Client: The target is shikimate kinase from Alphaproteobacteria: MRRLKKTVVMVGMMGAGKTAVGTAVARSLAVPFLDSDEEIVKAAQRSIAEIFERDGEPFFRARETEVLARLLRGTPCILSTGGGAFLAETNRRLVQEAGVSVWLRADLDLLWQRVRHKTTRPLLRTGNPRETLRQLYEARVPLYSLADIVVDSAADLSIDEMAAKVVAALSARPDVLEEE

The starting minibinder is: DEEDEDERLIEEAYREIEKLFKEKSLSPEELRREAYRIFRRVFEALKRRPGAKENAFEFFSFLSERLGPRVAFFLVELERLFDDDDDDDDRRRR

Here is the predicted structure of the unmutated complex.
């Protein structure tokens, strides 16, 4: 039986499948799945919107770092992070020191297929969502690439197939996942 | 119908935010609070409808194009909508 020795931190763009794949990995390894944004909400006893409205983004990011540090010190789990968490150098160092990061990498075209409208009835005709996604992608991908492990997503891979790829990558690291 | 009403809501929200950013008498904190209040109203309306995450992304794109980095807080909520398994592969999980 396998034993997880370090918390696995899932990072990646919106639409990459962090929660779905992370949940499947956690089930496969018989460990908890946690969401850092939900943990921030629980600790603050306020919604994300209320935190931003009341206290602003710097306060939210400080809470994010505090929650991440606490979760990394706890029992090993699979942790999904918001898209912005891994962008901060402080947070990357916390993960480097106490866990392992997995970037669920999806190319821009795949992400676009997952976030775009599937219908012909757009609410706003003047937006440029494809360019917005490209800008986010180009700004974030260099930082996500600093993750310890990269696992590629593809349109023809199921959630369970993606989870198996993550587990296989973790198995290659005895300091992260111990065979028993 | 409900889609026409949502479109009017979003257009109205955009005009309110645009007017808000032209208001010189508001502190940055007041401006942030009023913008968040408008976003929450729109965000909650969009979440009740099919295509919620795509609609929210289009709204984010529309606002970011005009307001730049001031909409960063909306991105956190938007990413949470996309942070799960609701692509076409959802059927494979069931």
């Amino acid at each position: 039986m396998r034993r997880l020795k370090k918390t696995v931190v899932m990072v990646g763009m919106m639409g990459a499948g962090k929660t779905a794949v992370g949940t499947a990995v956690a089930r496969s390894l018989a460990v908890p799945f946690l969401d850092s944004d939900e943990e921030i909400v629980k600790a603050a006893q306020r919604s994300i919107a209320e935190i931003f409205e009341r206290d602003g983004e710097p306060f939210f990011r400080a809470r994010e770092t505090e929650v991440l540090a606490r979760l990394l010190r706890g029992t090993p789990c699979i942790l999904s992070t918001g898209g912005g968490a891994f962008l901060a150098e402080t947070n990357r160092r916390l993960v480097q020191e106490a866990g392992v990061s997995v970037w669920l990498r999806a190319d821009l075209d795949l992400l676009w297929q997952r976030v775009r409208h599937k219908t012909t009835r757009p609410l706003l005709r003047t937006g440029n969502p494809r360019e917005t996604l490209r800008q986010l992608y180009e700004a974030r991908v260099p930082l996500y690439s600093l993750a310890d492990i990269v696992v590629d997503s593809a349109a023809d891979l199921s959630i369970d197939e993606m989870a198996a790829k993550v587990v296989a990558a973790l198995s290659a690291r005895p300091d992260v996942l111990e065979e028993e | 119908d409900e889609e026409d009403e949502d479109e009017r809501l979003i257009e109205e929200a955009y005009r309110e935010i645009e007017k808000l950013f032209k208001e010189k008498s508001l502190s940055p904190e007041e401006l942030r609070r009023e913008a968040y209040r408008i976003f929450r109203r729109v965000f909650e309306a969009l979440k009740r409808r099919p295509g919620a995450k795509e609609n929210a992304f289009e709204f984010f794109s529309f606002l970011s194009e005009r307001l730049g980095p001031r909409v960063a807080f909306f991105l956190v909520e938007l990413e949470r909508l996309f942070d799960d398994d609701d692509d076409d592969d959802d059927r494979r999980r069931r």

Consultant: All structures and binding changes here are computed predictions, not laboratory measurements.

Client: Does the first trial, Tyr36Phe + Glu77Leu, leave predicted binding better or worse?

Consultant: Better, so this becomes the template. In binder helix 2, Phe36 keeps tyrosine's contacts with target Phe52 and Glu53 and adds Ala49. In helix 4, Leu77 gives up target Ile48 and a backbone hydrogen bond to Ala49, resting against Ala49 instead. This patch may prefer nonpolar partners, though neither replacement is isolated.

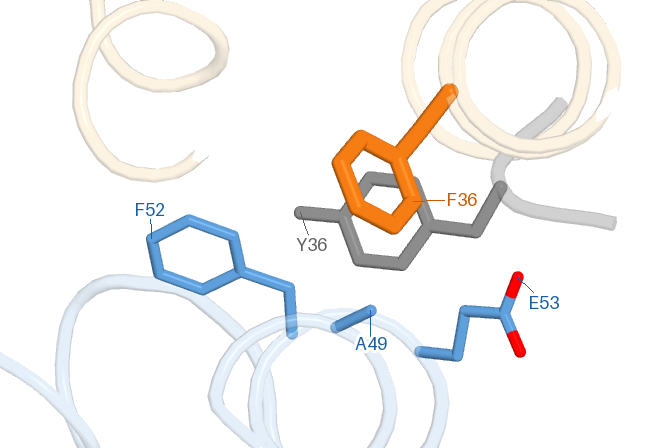
Tyr36Phe beside target Ala49, Phe52 and Glu53, with the old side chain gray, the new orange and target residues blue. Here and below, any dashes link polar atoms that lie close in one sampled model; the discussion ignores those that don't recur across predictions.

Client: Does Glu54Pro + Glu65Ala lose predicted affinity?

Consultant: Yes, a great deal. In binder helix 3, Glu54 lies against target Arg116 and His117, and Glu65 hydrogen-bonds to the target's Asn128 backbone. Their replacements only graze the target, the binder shifts, and neighboring hydrogen bonds to target His117 disappear. Proline may also disturb the helix.

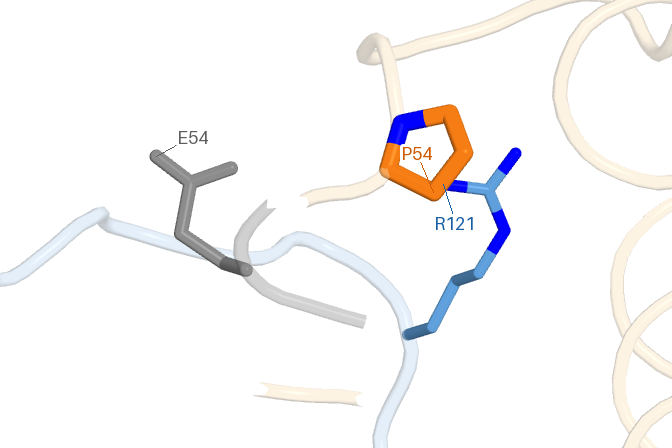
Glu54Pro near target Arg121, with the old binder overlaid on the new pose.

Client: Sort Ser61Trp + Glu79Ser: stronger binder, weaker binder or no change?

Consultant: Predicted to be much weaker, with no reliable placement. Binder Ser61 hydrogen-bonds to target Thr132 and the Asn128 backbone, where tryptophan is probably too bulky. Binder Glu79 forms a salt bridge with target Arg140 and a hydrogen bond to the Gly83 backbone, which short, neutral serine is unlikely to replace.

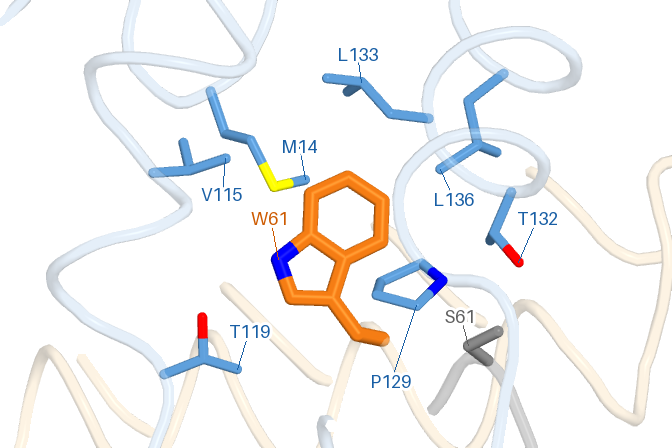
Ser61Trp with target residues including Pro129, Thr132 and Leu133.

Client: With Arg49Gly + Glu79Leu, is the modelled binder less sticky?

Consultant: Yes, far less, and its position is uncertain. Glycine removes a binder loop side chain touching target Leu123, while leucine cannot balance the charge of target Arg140. Either could matter.

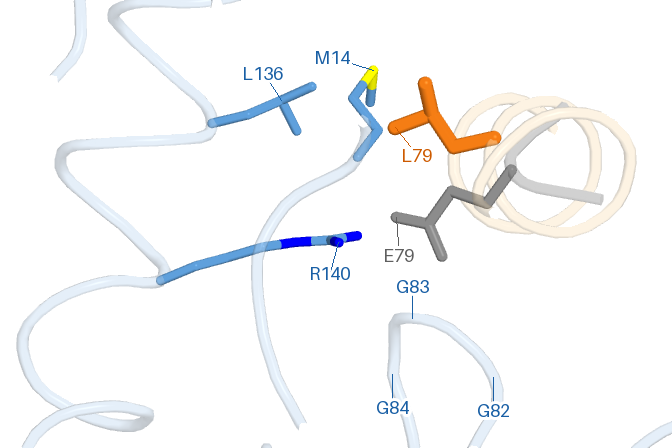
Glu79Leu with target residues including Met14, Gly83 and Arg140.

Client: Tell me whether Leu46Lys + Phe59Glu binds better or worse than the template.

Consultant: Far worse in the prediction, with no dependable binding arrangement. Binder Phe59 rests against target Leu124, which binder Leu46 just brushes. Charges probably suit this greasy spot poorly and may also unsettle the binder's fold.

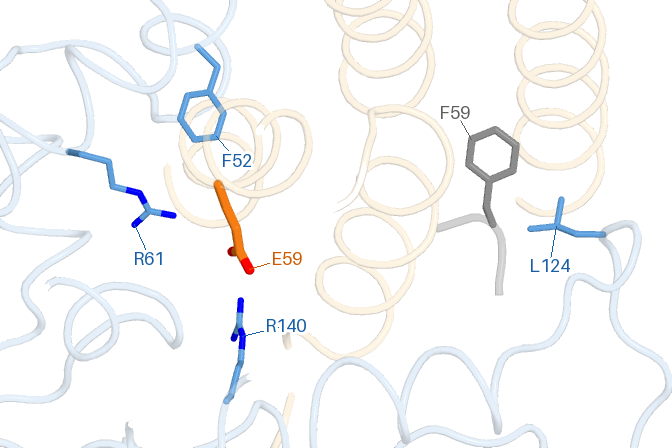
Phe59Glu overlaid on the earlier pose, with target residues including Leu124.

Client: Is affinity lost with Glu7Gly + Phe57Arg?

Consultant: Yes, the predicted loss is large, and the placement is unreliable. Binder Phe57 sits among target Met14, Val115, Pro129, Thr132, Leu133 and Leu136, a largely hydrophobic pocket where arginine's charge is probably costly. Gly7 also removes the side chain meeting target Leu123 and may loosen binder helix 1.

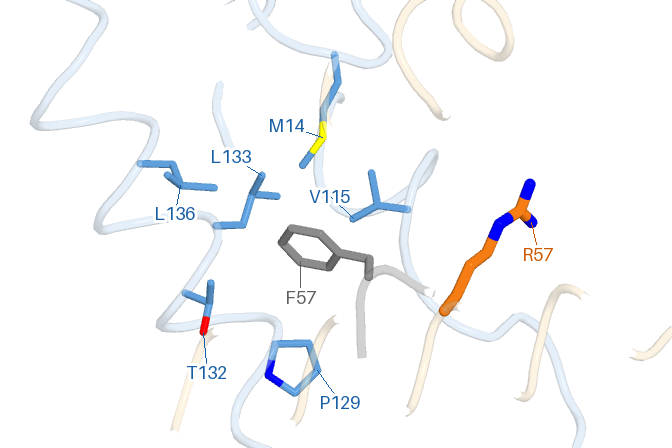
Phe57Arg overlaid on the earlier pose, with target residues including Met14, Pro129 and Leu133.

Client: Is Glu79Met + Asp86Gly stronger, weaker or unchanged?

Consultant: Weaker, as modelled, with a shifted pose. Binder Met79 still touches target Met14 and Arg140 but loses the salt bridge and the hydrogen bond to Gly83. Binder Gly86 drops only faint contacts with target Thr19 and Ala20. Every trial removing Glu79 so far fares worse, suggesting its carboxylate matters, although each includes another replacement.

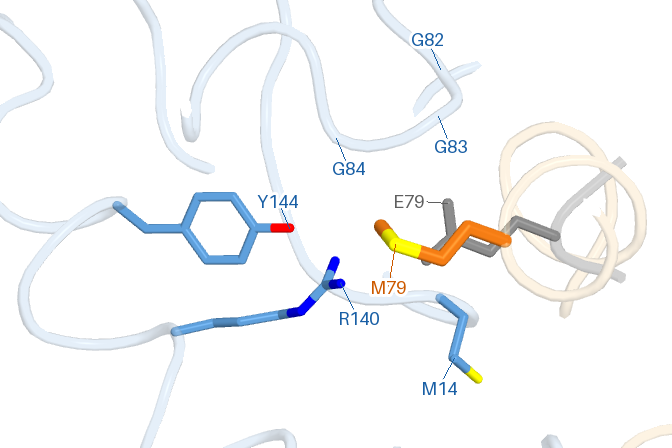
Glu79Met with target residues including Met14, Gly83 and Arg140.

Client: Does Tyr14Ile + Arg40His make the binder less sticky?

Consultant: No, it is predicted to be stickier and becomes the template. Binder His40 stays against target Ala49 and trades a salt bridge with Glu53 for a hydrogen bond. Binder Ile14 meets target Leu124 more lightly than tyrosine does. Neither obviously explains the gain, but the pose shifts, bringing binder Phe73 against target Phe60 and Arg61, which may help.

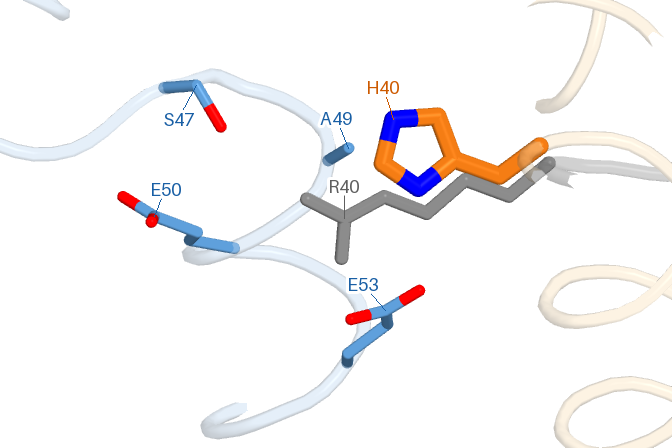
Arg40His with target residues including Ala49 and Glu53.

Client: Is Phe36Ala + Phe57Leu better or worse for binding?

Consultant: Predicted to be worse. Binder Ala36 loses target Ala49 and Phe52, keeping only Glu53. Binder Leu57 stays in the pocket but no longer reaches target Met14 or Leu136, and the pose moves. Size seems to matter along with hydrophobicity at one or both sites.

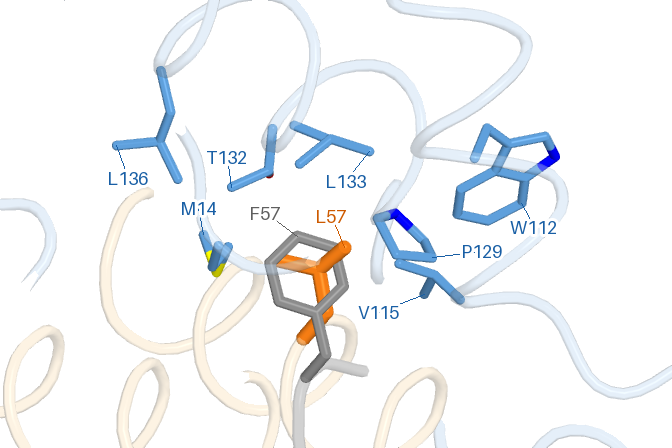
Phe57Leu with target residues including Met14, Pro129, Leu133 and Leu136.

Client: Does the Arg32Trp + Phe73His variant lose affinity?

Consultant: No, predicted affinity is about the same, and the template stays. Binder Trp32 forfeits arginine's contact with target Phe52 and salt bridge with Glu57. Binder His73 hydrogen-bonds to target Glu57 but leaves Phe52, Phe60 and Arg61. That bond and fresh contacts elsewhere, including binder Val76 with target Phe52, may compensate.

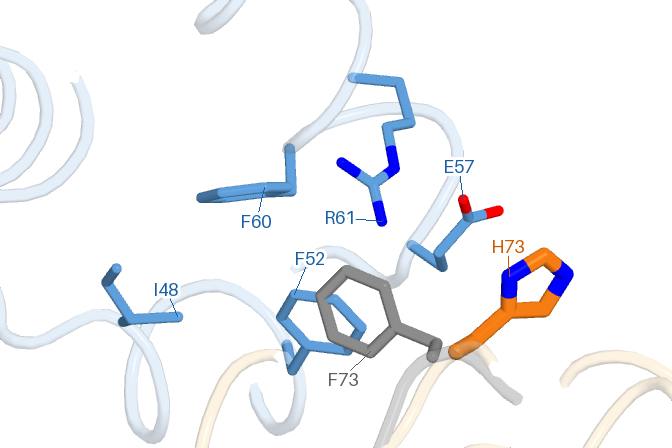
Phe73His with target residues including Phe52, Glu57 and Phe60.

Client: Where does Phe73Lys + Asp84Gln fall: stronger, weaker or no change?

Consultant: Much weaker, by the prediction. Binder Lys73 keeps target Phe52 and Glu57 but loses Phe60 and Arg61, while binder Gln84 loses a slight loop contact with target Thr19. The binder also shifts. His73 gives up those same partners without an overall penalty, so lost contacts alone do not explain this. A ring may simply sit better than a flexible, charged chain.

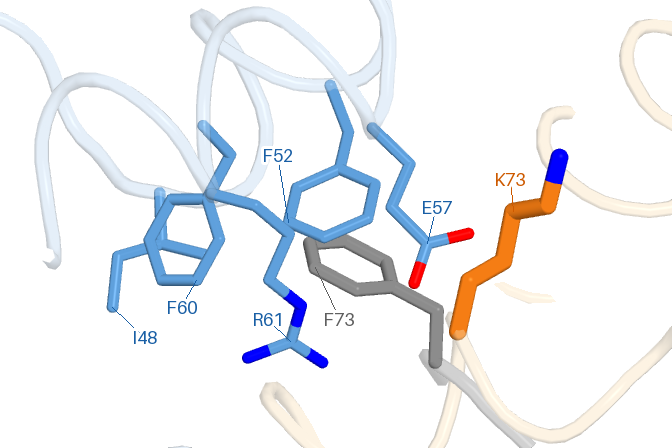
Phe73Lys with target residues including Phe52, Glu57, Phe60 and Arg61.

Client: Is the binder less sticky with Glu54Asp + Leu75Ile?

Consultant: Yes, it is expected to be less sticky. Binder Asp54 keeps target Arg116 and His117, adding a hydrogen bond to the latter's backbone, and binder Ile75 adds target Met14 to Leu136. However, binder Asn55 loses its hydrogen bond to target His117, and binder Arg32 leaves target Phe52. The contacts give no clear explanation, though both new residues favor helices less.

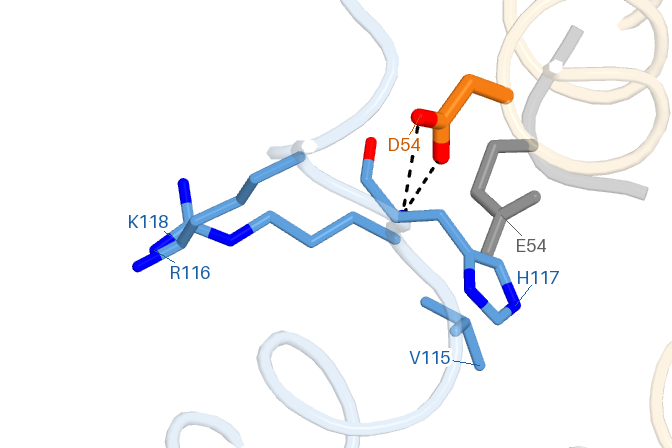
Glu54Asp with target residues including Arg116 and His117.

Client: Does Phe36Leu + Asp90Asn leave binding better or worse?

Consultant: Far worse, as computed. Binder Leu36 keeps target Phe52 and Glu53 but misses Ala49, and binder Arg32 loses its salt bridge with target Glu57. In binder helix 5, Asn90 gives up a charge and a marginal contact with target Lys118. Together with the alanine variant, this suggests position 36 prefers an aromatic ring, though the size of the drop is unexplained.

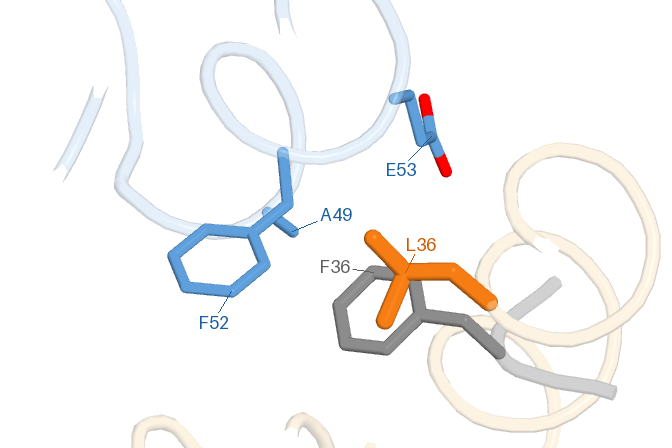
Phe36Leu beside target Ala49, Phe52 and Glu53.

Client: Does Ile10Thr + Asp86Glu cost affinity?

Consultant: No, predicted affinity is roughly preserved, and the template is unchanged. Binder Thr10 keeps target Leu124 but loses Leu123. Binder Glu86 exchanges a glancing contact with target Arg114 for one with Ile159. These positions may be tolerant, or the effects may cancel.

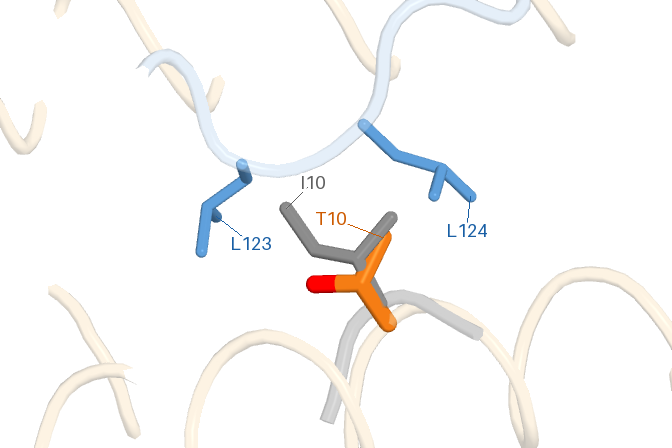
Ile10Thr beside target Leu123 and Leu124.

Client: Sort Arg15Glu + Ser64Phe: stronger, weaker or no change?

Consultant: Stronger in the prediction, making it the template. Binder Ser64 has no consistent target partner, whereas Phe64 lies against target Thr132, Gln135 and Leu136, although binder Phe57 loses Thr132. Binder position 15 makes no lasting target contact before or after. The ring probably helps by covering more surface, but the charge reversal could contribute.

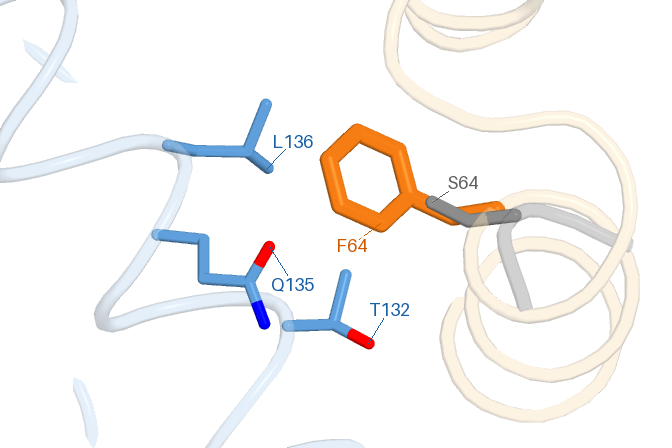
Ser64Phe beside target Thr132, Gln135 and Leu136.

Client: Which design is best overall?

Consultant: The one carrying Tyr14Ile + Arg15Glu + Tyr36Phe + Arg40His + Ser64Phe + Glu77Leu. It has a confidently modelled interface and is predicted to bind far better than the start: DEEDEDERLIEEAIEEIEKLFKEKSLSPEELRREAFRIFHRVFEALKRRPGAKENAFEFFSFLFERLGPRVAFFLVLLERLFDDDDDDDDRRRR

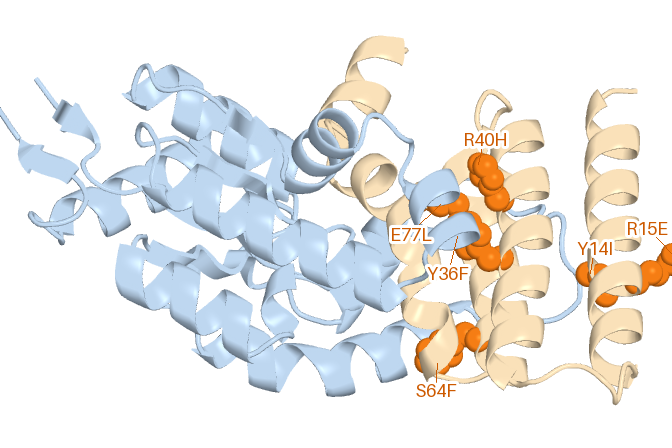
The final complex, with the target pale blue, the binder pale orange and side chains differing from the start as orange spheres.

Client: What does this target want from a binder?

Consultant: Paired replacements leave individual credit uncertain, but the predictions favor aromatic rings on its nonpolar patches. That means binder Phe57 in the target's Met14, Pro129 and Leu133 pocket, Phe64 beside target Leu136, and Phe36 over target Ala49 and Phe52. Binder position 73 appears to accept phenylalanine or histidine.

They also favor keeping the binder's polar anchors: Glu79 against target Arg140, small Ser61 bonding to target Thr132, and Glu54, Asn55 and Glu58 around target His117.

They disfavor charges at binder positions 57, 59 and 73, smaller side chains at 36 and 57, bulk at 61, proline or aspartate at 54, and removing the carboxylate at 79.